# Tuning an antibody Fv against a Rhodobacterales nickel transport protein

Target: MKRLIALLTAAVVSSTAAVAHQLNVFAYVEDGTVVVESRFSNGNLPQLGEVSVLDAGGEALMLLPLQEDGTVRFPLDPVHADTGLLIEVRTGEGHDNYWILTPDDIARGSGS

Starting Fv: VH: QVQLVQSGAELKKPGASVKLSCKASGYNFSLEYTSWVKQATGQGLEWIGEIAAQLGRTYYNEKFKGRATLTADKSTSTAYMELRSLRSEDSAVYFCARETVGYLLDIWGTGTTVTVSS VL: DIQMTQSPSSLSASVGDRVTITCKASDHIGTYLAWYQQKPGQAPRLLISGASSLQTGVPSRFSGSGTGKDYTLTISSLQPEDFATYYCQQTYDGSLTFGGGTKVEIK

Structure prediction before any mutation:
């Protein structure tokens, strides 16, 4: 958990010339399903990658292949609704990225 | 309790192959990446590649692509590295390590010494 | 690949000394940097992640700092068990590149 906070605050928002494009990661809940979407800042989709899903304590829950459309879908286990999930997308091209799926994000998707 | 146990030392002739093993315990091996790192005598650390056992997906340092092959057996929680066409420059200690989120090598095996001599 | 340059390659120091080791990245890597300690005949041990976050069980005399391209590992008061080689590693992308190492020796 604490190492993930360091990822969030200082380095992730830095754009550099060494990374020609940044991976944008977004996740939400739709009808009990977590949907993870990823796309490079230039609009292109990552062609290959993995999605790691962790609980709030940092324990690995899933390791899933990124789909050709830059997405991954998995069922939300309700046990995580009150604590959230960490979702990391690894493509190996420049800095990978993550999304913190918060209890508010989960509640928003479940109610909408 | 979390540990990686590596196979014993290997003595090989040039042109042979070697297959090293790395058995994980104390964590869910299939959901984590396992990396392999080379350290020649008196030298620094050089990443070889990694495997995501759940997916059977491998990534290699280009320097080792074509000679190193990473595999894993989820049922025994064991990662393997095979290095082919051995040369004297391949004499080194080879470590396996658990790679967690953020490319961190947080648990290391004890290393396997490979000696390649005529 | 992102190249990591460590300096010095070796240093001699006495118990109680303050030791500083530097690491420079060829590209901006933010705080995505780890430090490892390796004693002779042993595997490396992760000391610091995120440039400054000490791993559990690492003594408080170790500290890390830096962001962007320039990073520092400091040992505030060197102890006998700290004589080792130290490596930085960028944790920014999947190339997992290491610095060349800094050997800390007893004077």

The site lies mostly on target strands. It combines a largely hydrophobic stretch, A60 to P65, with the charged residues E50, E88, R90 and D96. The heavy chain makes most of the starting contacts.

Every structure here is a prediction, and every statement about binding is drawn from those models without any measurement. Residues are numbered sequentially along each chain, so both the target and the heavy chain have an E50. Each mutant is compared with the parent sequence, meaning the best design up to that point.

## Around target E50 and E88

The first mutant is heavy-chain Y33D/L55V. Y33 hydrogen-bonds to target E50 and rests against L63 and R90, while L55 touches target E50, L63 and P65. Predicted affinity decreases sharply, and the model cannot place the Fv reliably. Both side chains get shorter, and aspartate puts a negative charge near target E50, so lost packing and repulsion are both plausible causes.

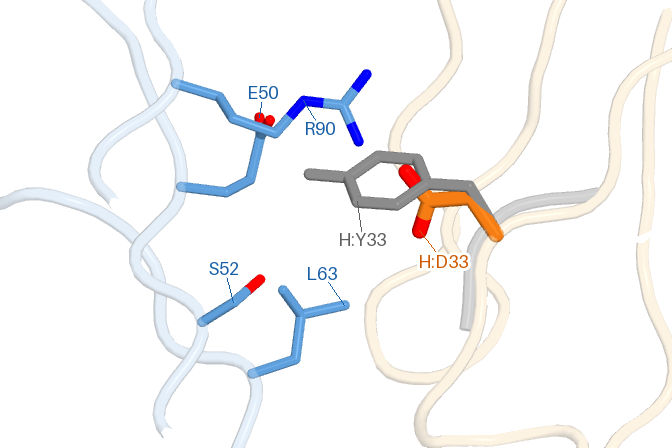
Heavy-chain Y33D is overlaid on the parent pose near target E50, S52, L63 and R90, with the old side chain gray, the new one orange and the target blue. In every panel, a dashed line is a polar contact in that particular model; some don't hold up in repeat predictions, and the text doesn't count them.

Next is heavy-chain Q54R/G102N/L104N. Q54 grazes target L63, G102 grazes target E88, and L104 has no lasting target contact. This mutant comes out far behind in the prediction, with no dependable pose. Such light contacts explain little, though replacing a glycine and a leucine could alter the shape of CDR-H3.

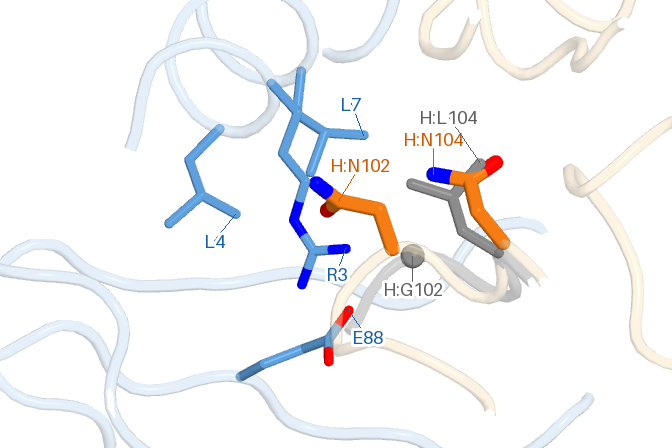
Heavy-chain G102N/L104N is overlaid on the parent pose, with target R3, L4, L7 and E88.

Heavy-chain R57M comes with light-chain H28I/T31L. R57 forms a salt bridge with target E50 and a hydrogen bond to the target G49 backbone. Light-chain H28 leans on target T16, and T31 skims target A10 and A11. The combination is predicted to be very harmful and leaves the binding mode uncertain. Three polar side chains turn hydrophobic at once, so none can be singled out.

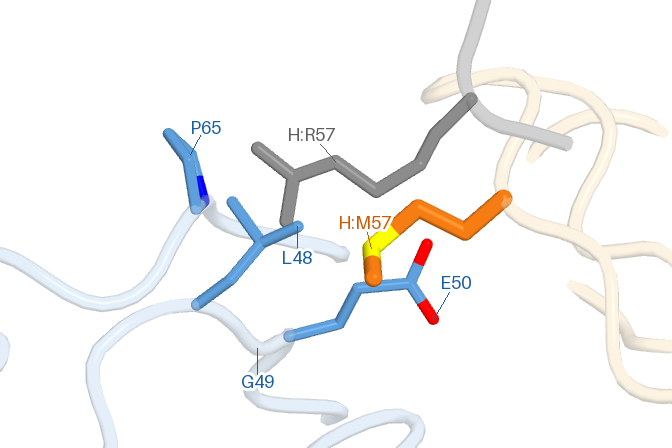
Heavy-chain R57M is shown with target L48, G49, E50 and P65.

## Target D96 and R90

Another mutant joins heavy-chain E32L to light-chain Y32K/D93T. Heavy-chain E32 only brushes target A60, light-chain Y32 brushes target A11 and Y98, and D93 sits against target G94. Predicted affinity increases, and this becomes the parent sequence.

The pose shifts. Heavy-chain L32 settles against target A60, and light-chain K32 forms a salt bridge with target D96. Light-chain T93 keeps only a faint contact with target G94, and heavy-chain Y103 loses its hydrogen bond to target D96. A nonpolar neighbour for alanine and a positive partner for aspartate probably outweigh those losses, but no replacement is isolated.

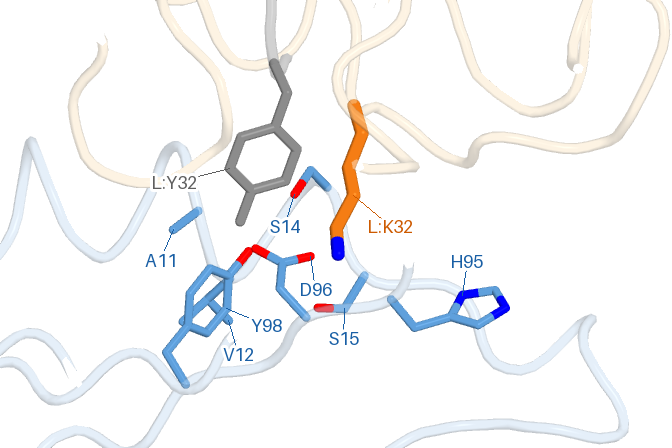
Light-chain Y32K is shown with nearby target residues, including A11, H95, D96 and Y98.

Heavy-chain E50W/E99A replaces two glutamates that each form a salt bridge with target R90. Predicted affinity falls steeply, and no trustworthy complex emerges. The arginine loses both of these acidic partners, which is the likely problem, although the bulk of tryptophan could also contribute.

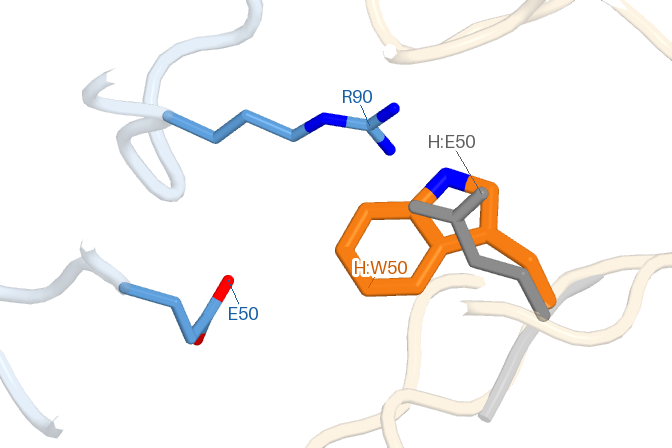
Heavy-chain E50W is overlaid on the parent pose beside target E50 and R90.

## CDR-H1 and the surrounding contacts

In heavy-chain L31F/R57E/Y59F, the original leucine lies across target A60, L61 and M62. R57 pairs with target E50, and Y59 hydrogen-bonds to that glutamate while also touching target G92. The mutant finishes well behind in the prediction, without a reliable pose. It removes the tyrosine hydroxyl and sets like charges close together, either of which could hurt, as could the larger ring at position 31.

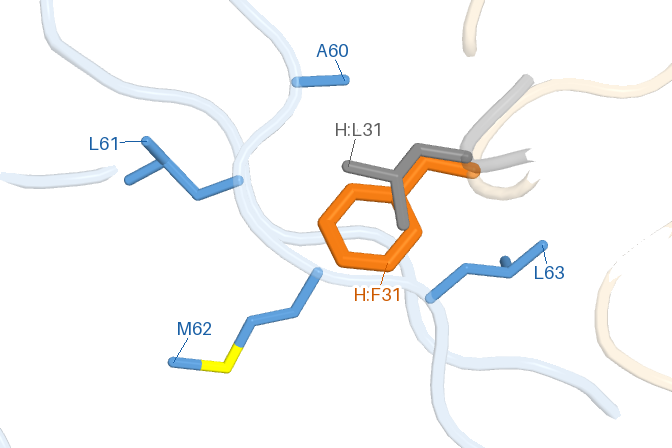
Heavy-chain L31F is overlaid on the parent pose against target A60 through L63.

Heavy-chain N28T alone changes a residue with no persistent target contact. It is predicted to be strongly harmful. Threonine makes no persistent contact either, so the contacts do not explain this result.

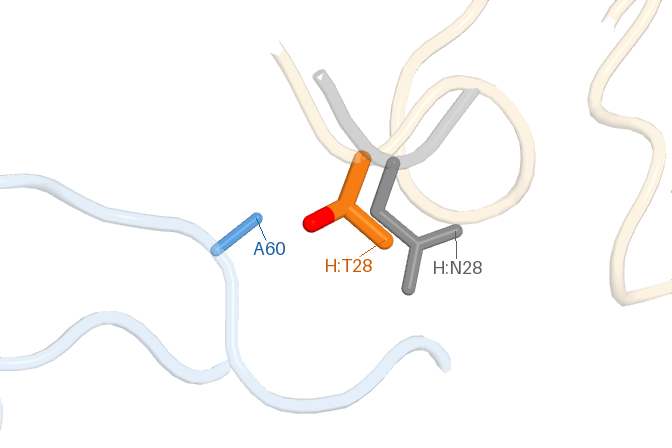
Heavy-chain N28T is shown with target A60.

Heavy-chain L31M swaps the leucine on target A60, L61 and M62 for another hydrophobic residue. Predicted affinity drops a long way, and the Fv's placement becomes doubtful. Greasiness alone seems insufficient here: methionine is unbranched and more flexible, and may fit this surface less well.

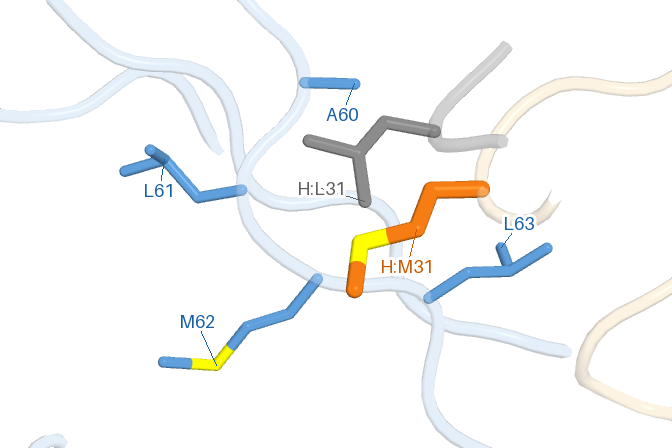
Heavy-chain L31M is shown against target A60, L61, M62 and L63.

Heavy-chain L31E puts an acid on the same three target residues. This too is predicted to be very harmful, with no convincing pose. A carboxylate would give up water for a mostly nonpolar surface, which probably adds to the cost of losing leucine's shape.

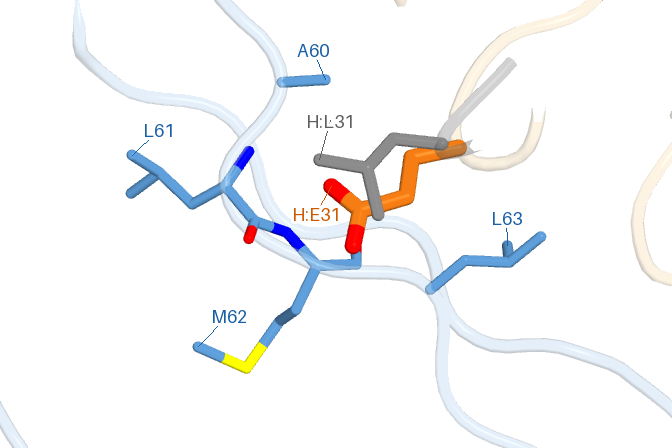
Heavy-chain L31E is shown beside target A60 through L63.

Heavy-chain L31F/Y59H is combined with light-chain G30Y. L31 covers target A60 to M62, Y59 contacts target E50 and G92, and light-chain G30 has no regular target partner. The mutant trails far behind in the prediction, and its docking is unresolved. Phenylalanine may be too bulky, or histidine too short to reach target E50, and the new light-chain ring is a further unknown.

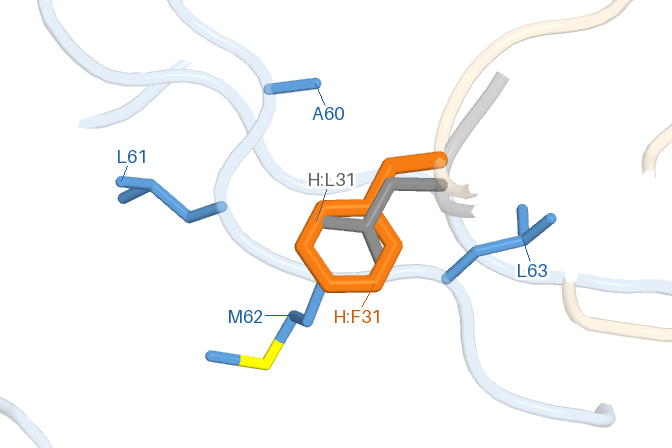
Heavy-chain L31F is drawn with target A60, L61, M62 and L63.

## Across both chains

Heavy-chain E50N/Y103F is paired with light-chain K32G. Heavy-chain E50 bridges to target R90, Y103 lies against target R90 and D96, and light-chain K32 bridges to target D96. Predicted affinity decreases greatly, and the model finds no secure arrangement. Losing two salt bridges seems a likelier cause than losing the tyrosine hydroxyl, whose bond to target D96 is already absent in the parent sequence.

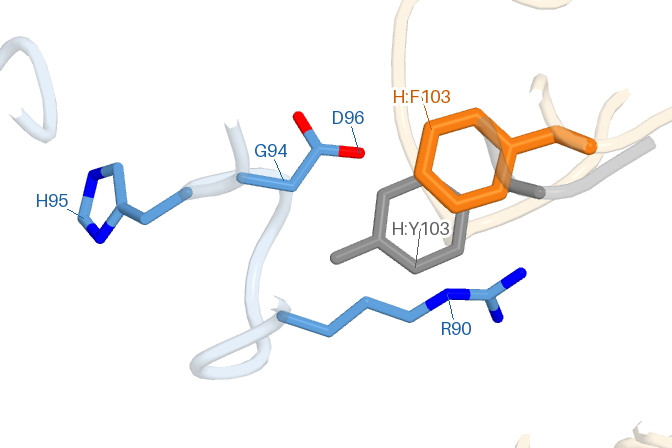
Heavy-chain Y103F is shown with target R90, G94, H95 and D96.

Heavy-chain L31P/Y59W with light-chain G30L again changes the leucine on target A60 to M62, the tyrosine bonded to target E50, and a glycine with no stable contact. The set is predicted to be highly harmful and yields no credible pose. Proline constrains the backbone and tryptophan cannot reproduce tyrosine's hydroxyl geometry, but their effects are not separable from the light-chain change.

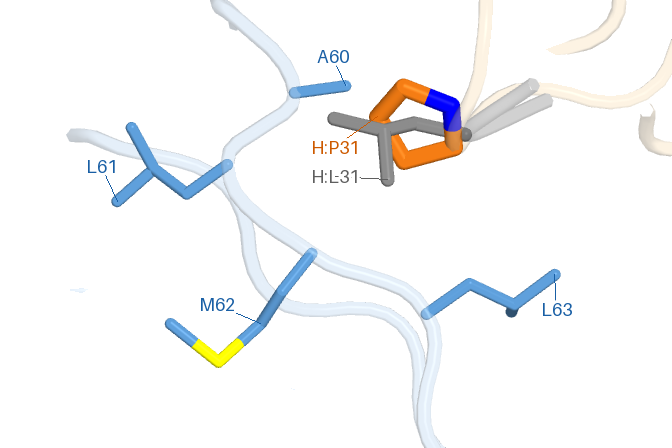
Heavy-chain L31P is shown next to target A60 through L63.

## CDR-H2 and its neighbours

Heavy-chain R57V shortens the arginine that rests on target E50 and forms a salt bridge with it. The mutant comes out ahead in the prediction and becomes the parent sequence.

Valine still touches target E50, and heavy-chain L55 gains a contact with target L64. The salt bridge is therefore dispensable in this model, and a compact side chain may let the loop sit more snugly. Methionine and glutamate are both longer, but they came with other replacements, so their own effects remain unknown.

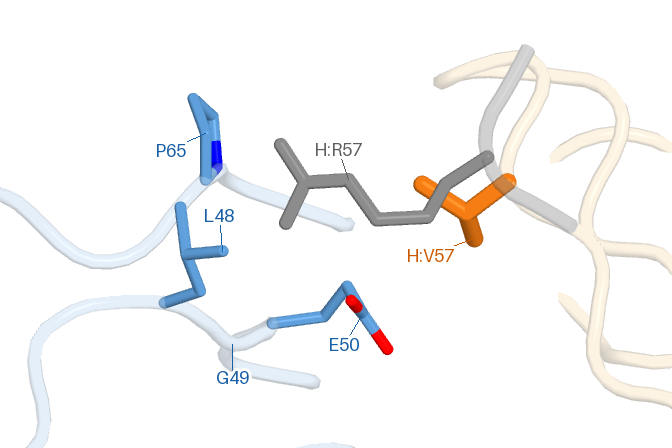
Heavy-chain R57V is shown with target L48, G49, E50 and P65.

Heavy-chain L32M/L55K comes with light-chain D27G. L32 touches target A60, L55 nestles against target E50, L63, L64 and P65, and light-chain D27 skims target A18 and V19. Predicted affinity decreases by a wide margin, with no well-defined pose. Lysine might pair with target E50, but it would also bring a charge into a largely hydrophobic contact, making it a reasonable suspect among the three.

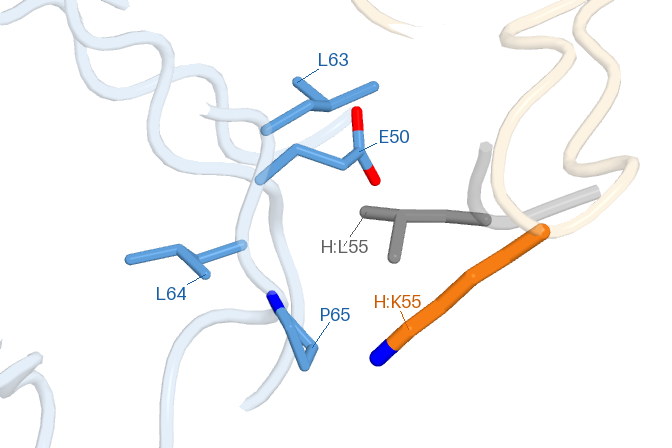
Heavy-chain L55K is overlaid on the parent pose among target E50, L63, L64 and P65.

In heavy-chain N28T/Q54E, N28 has no lasting target contact and Q54 now lies against target L63. The pair is predicted to be helpful and is carried forward.

T28 still has no steady partner, and E54 keeps the contact with target L63, so the contacts offer no clear reason. Since N28T alone fares badly in the prediction, it is tempting to credit Q54E. However, that comparison used an earlier parent sequence, and Q54E is never tested alone.

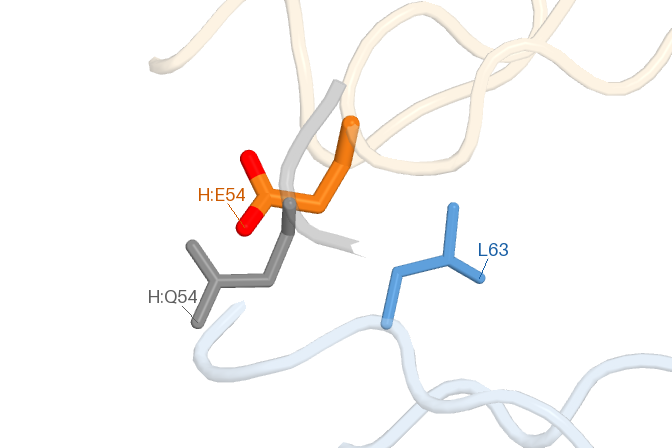
Heavy-chain Q54E is shown beside target L63.

Heavy-chain Y33A is joined by light-chain S49G. Y33 hydrogen-bonds to target E50 and leans on target R90, while S49 is a framework residue with no consistent target contact. The mutant lands far behind in the prediction, and its pose is unreliable. Removing the ring and hydroxyl is the likely cause, in keeping with the Y33D mutant, though a framework effect is possible.

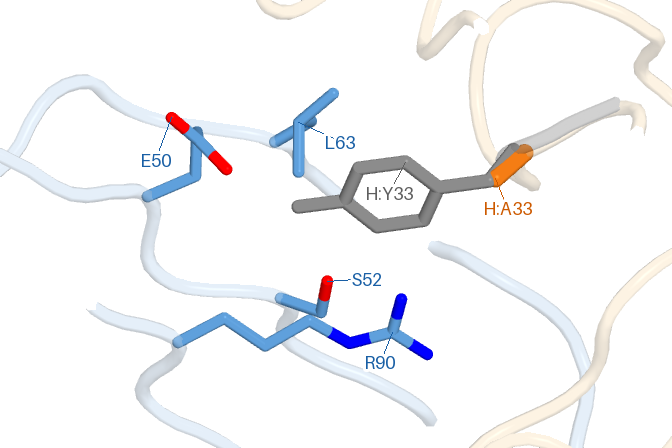
Heavy-chain Y33A is overlaid on the parent pose near target E50, S52, L63 and R90.

## The resulting interface

The best design overall is: VH: QVQLVQSGAELKKPGASVKLSCKASGYTFSLLYTSWVKQATGQGLEWIGEIAAELGVTYYNEKFKGRATLTADKSTSTAYMELRSLRSEDSAVYFCARETVGYLLDIWGTGTTVTVSS VL: DIQMTQSPSSLSASVGDRVTITCKASDHIGTKLAWYQQKPGQAPRLLISGASSLQTGVPSRFSGSGTGKDYTLTISSLQPEDFATYYCQQTYTGSLTFGGGTKVEIK

It carries heavy-chain N28T/E32L/Q54E/R57V and light-chain Y32K/D93T. Its predicted affinity is far higher than that of the starting Fv, and the interface is modelled with confidence.

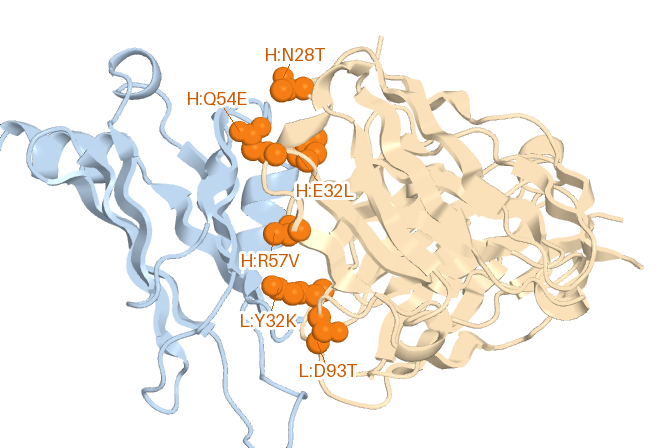
The whole final complex is shown with the target pale blue, the Fv pale orange, and side chains that differ from the start as orange spheres.

## What this target wants from a binder

Along target A60 to P65, the predictions favor leucines at heavy-chain 31, 32 and 55. The evidence is clearest at 31, where even methionine is predicted to be harmful. Around target E50, they favor tyrosine hydroxyls at heavy-chain 33 and 59, with a compact valine at 57.

The favored design also matches charges, with heavy-chain E50 and E99 facing target R90 and light-chain K32 facing target D96. In CDR-H3, V101 contacts target L54, L86 and E88, and Y103 lies against target R90 and D96. Backbone hydrogen bonds link heavy-chain T100 to target R90, heavy-chain G102 to target E88, and light-chain G94 to target G94.

The predictions argue against placing charges at heavy-chain 31 or 55, replacing the tyrosines that bond to target E50, or removing the acids around target R90. Apart from position 31, those warnings rest on combined replacements, so they say more about each patch than about any single residue.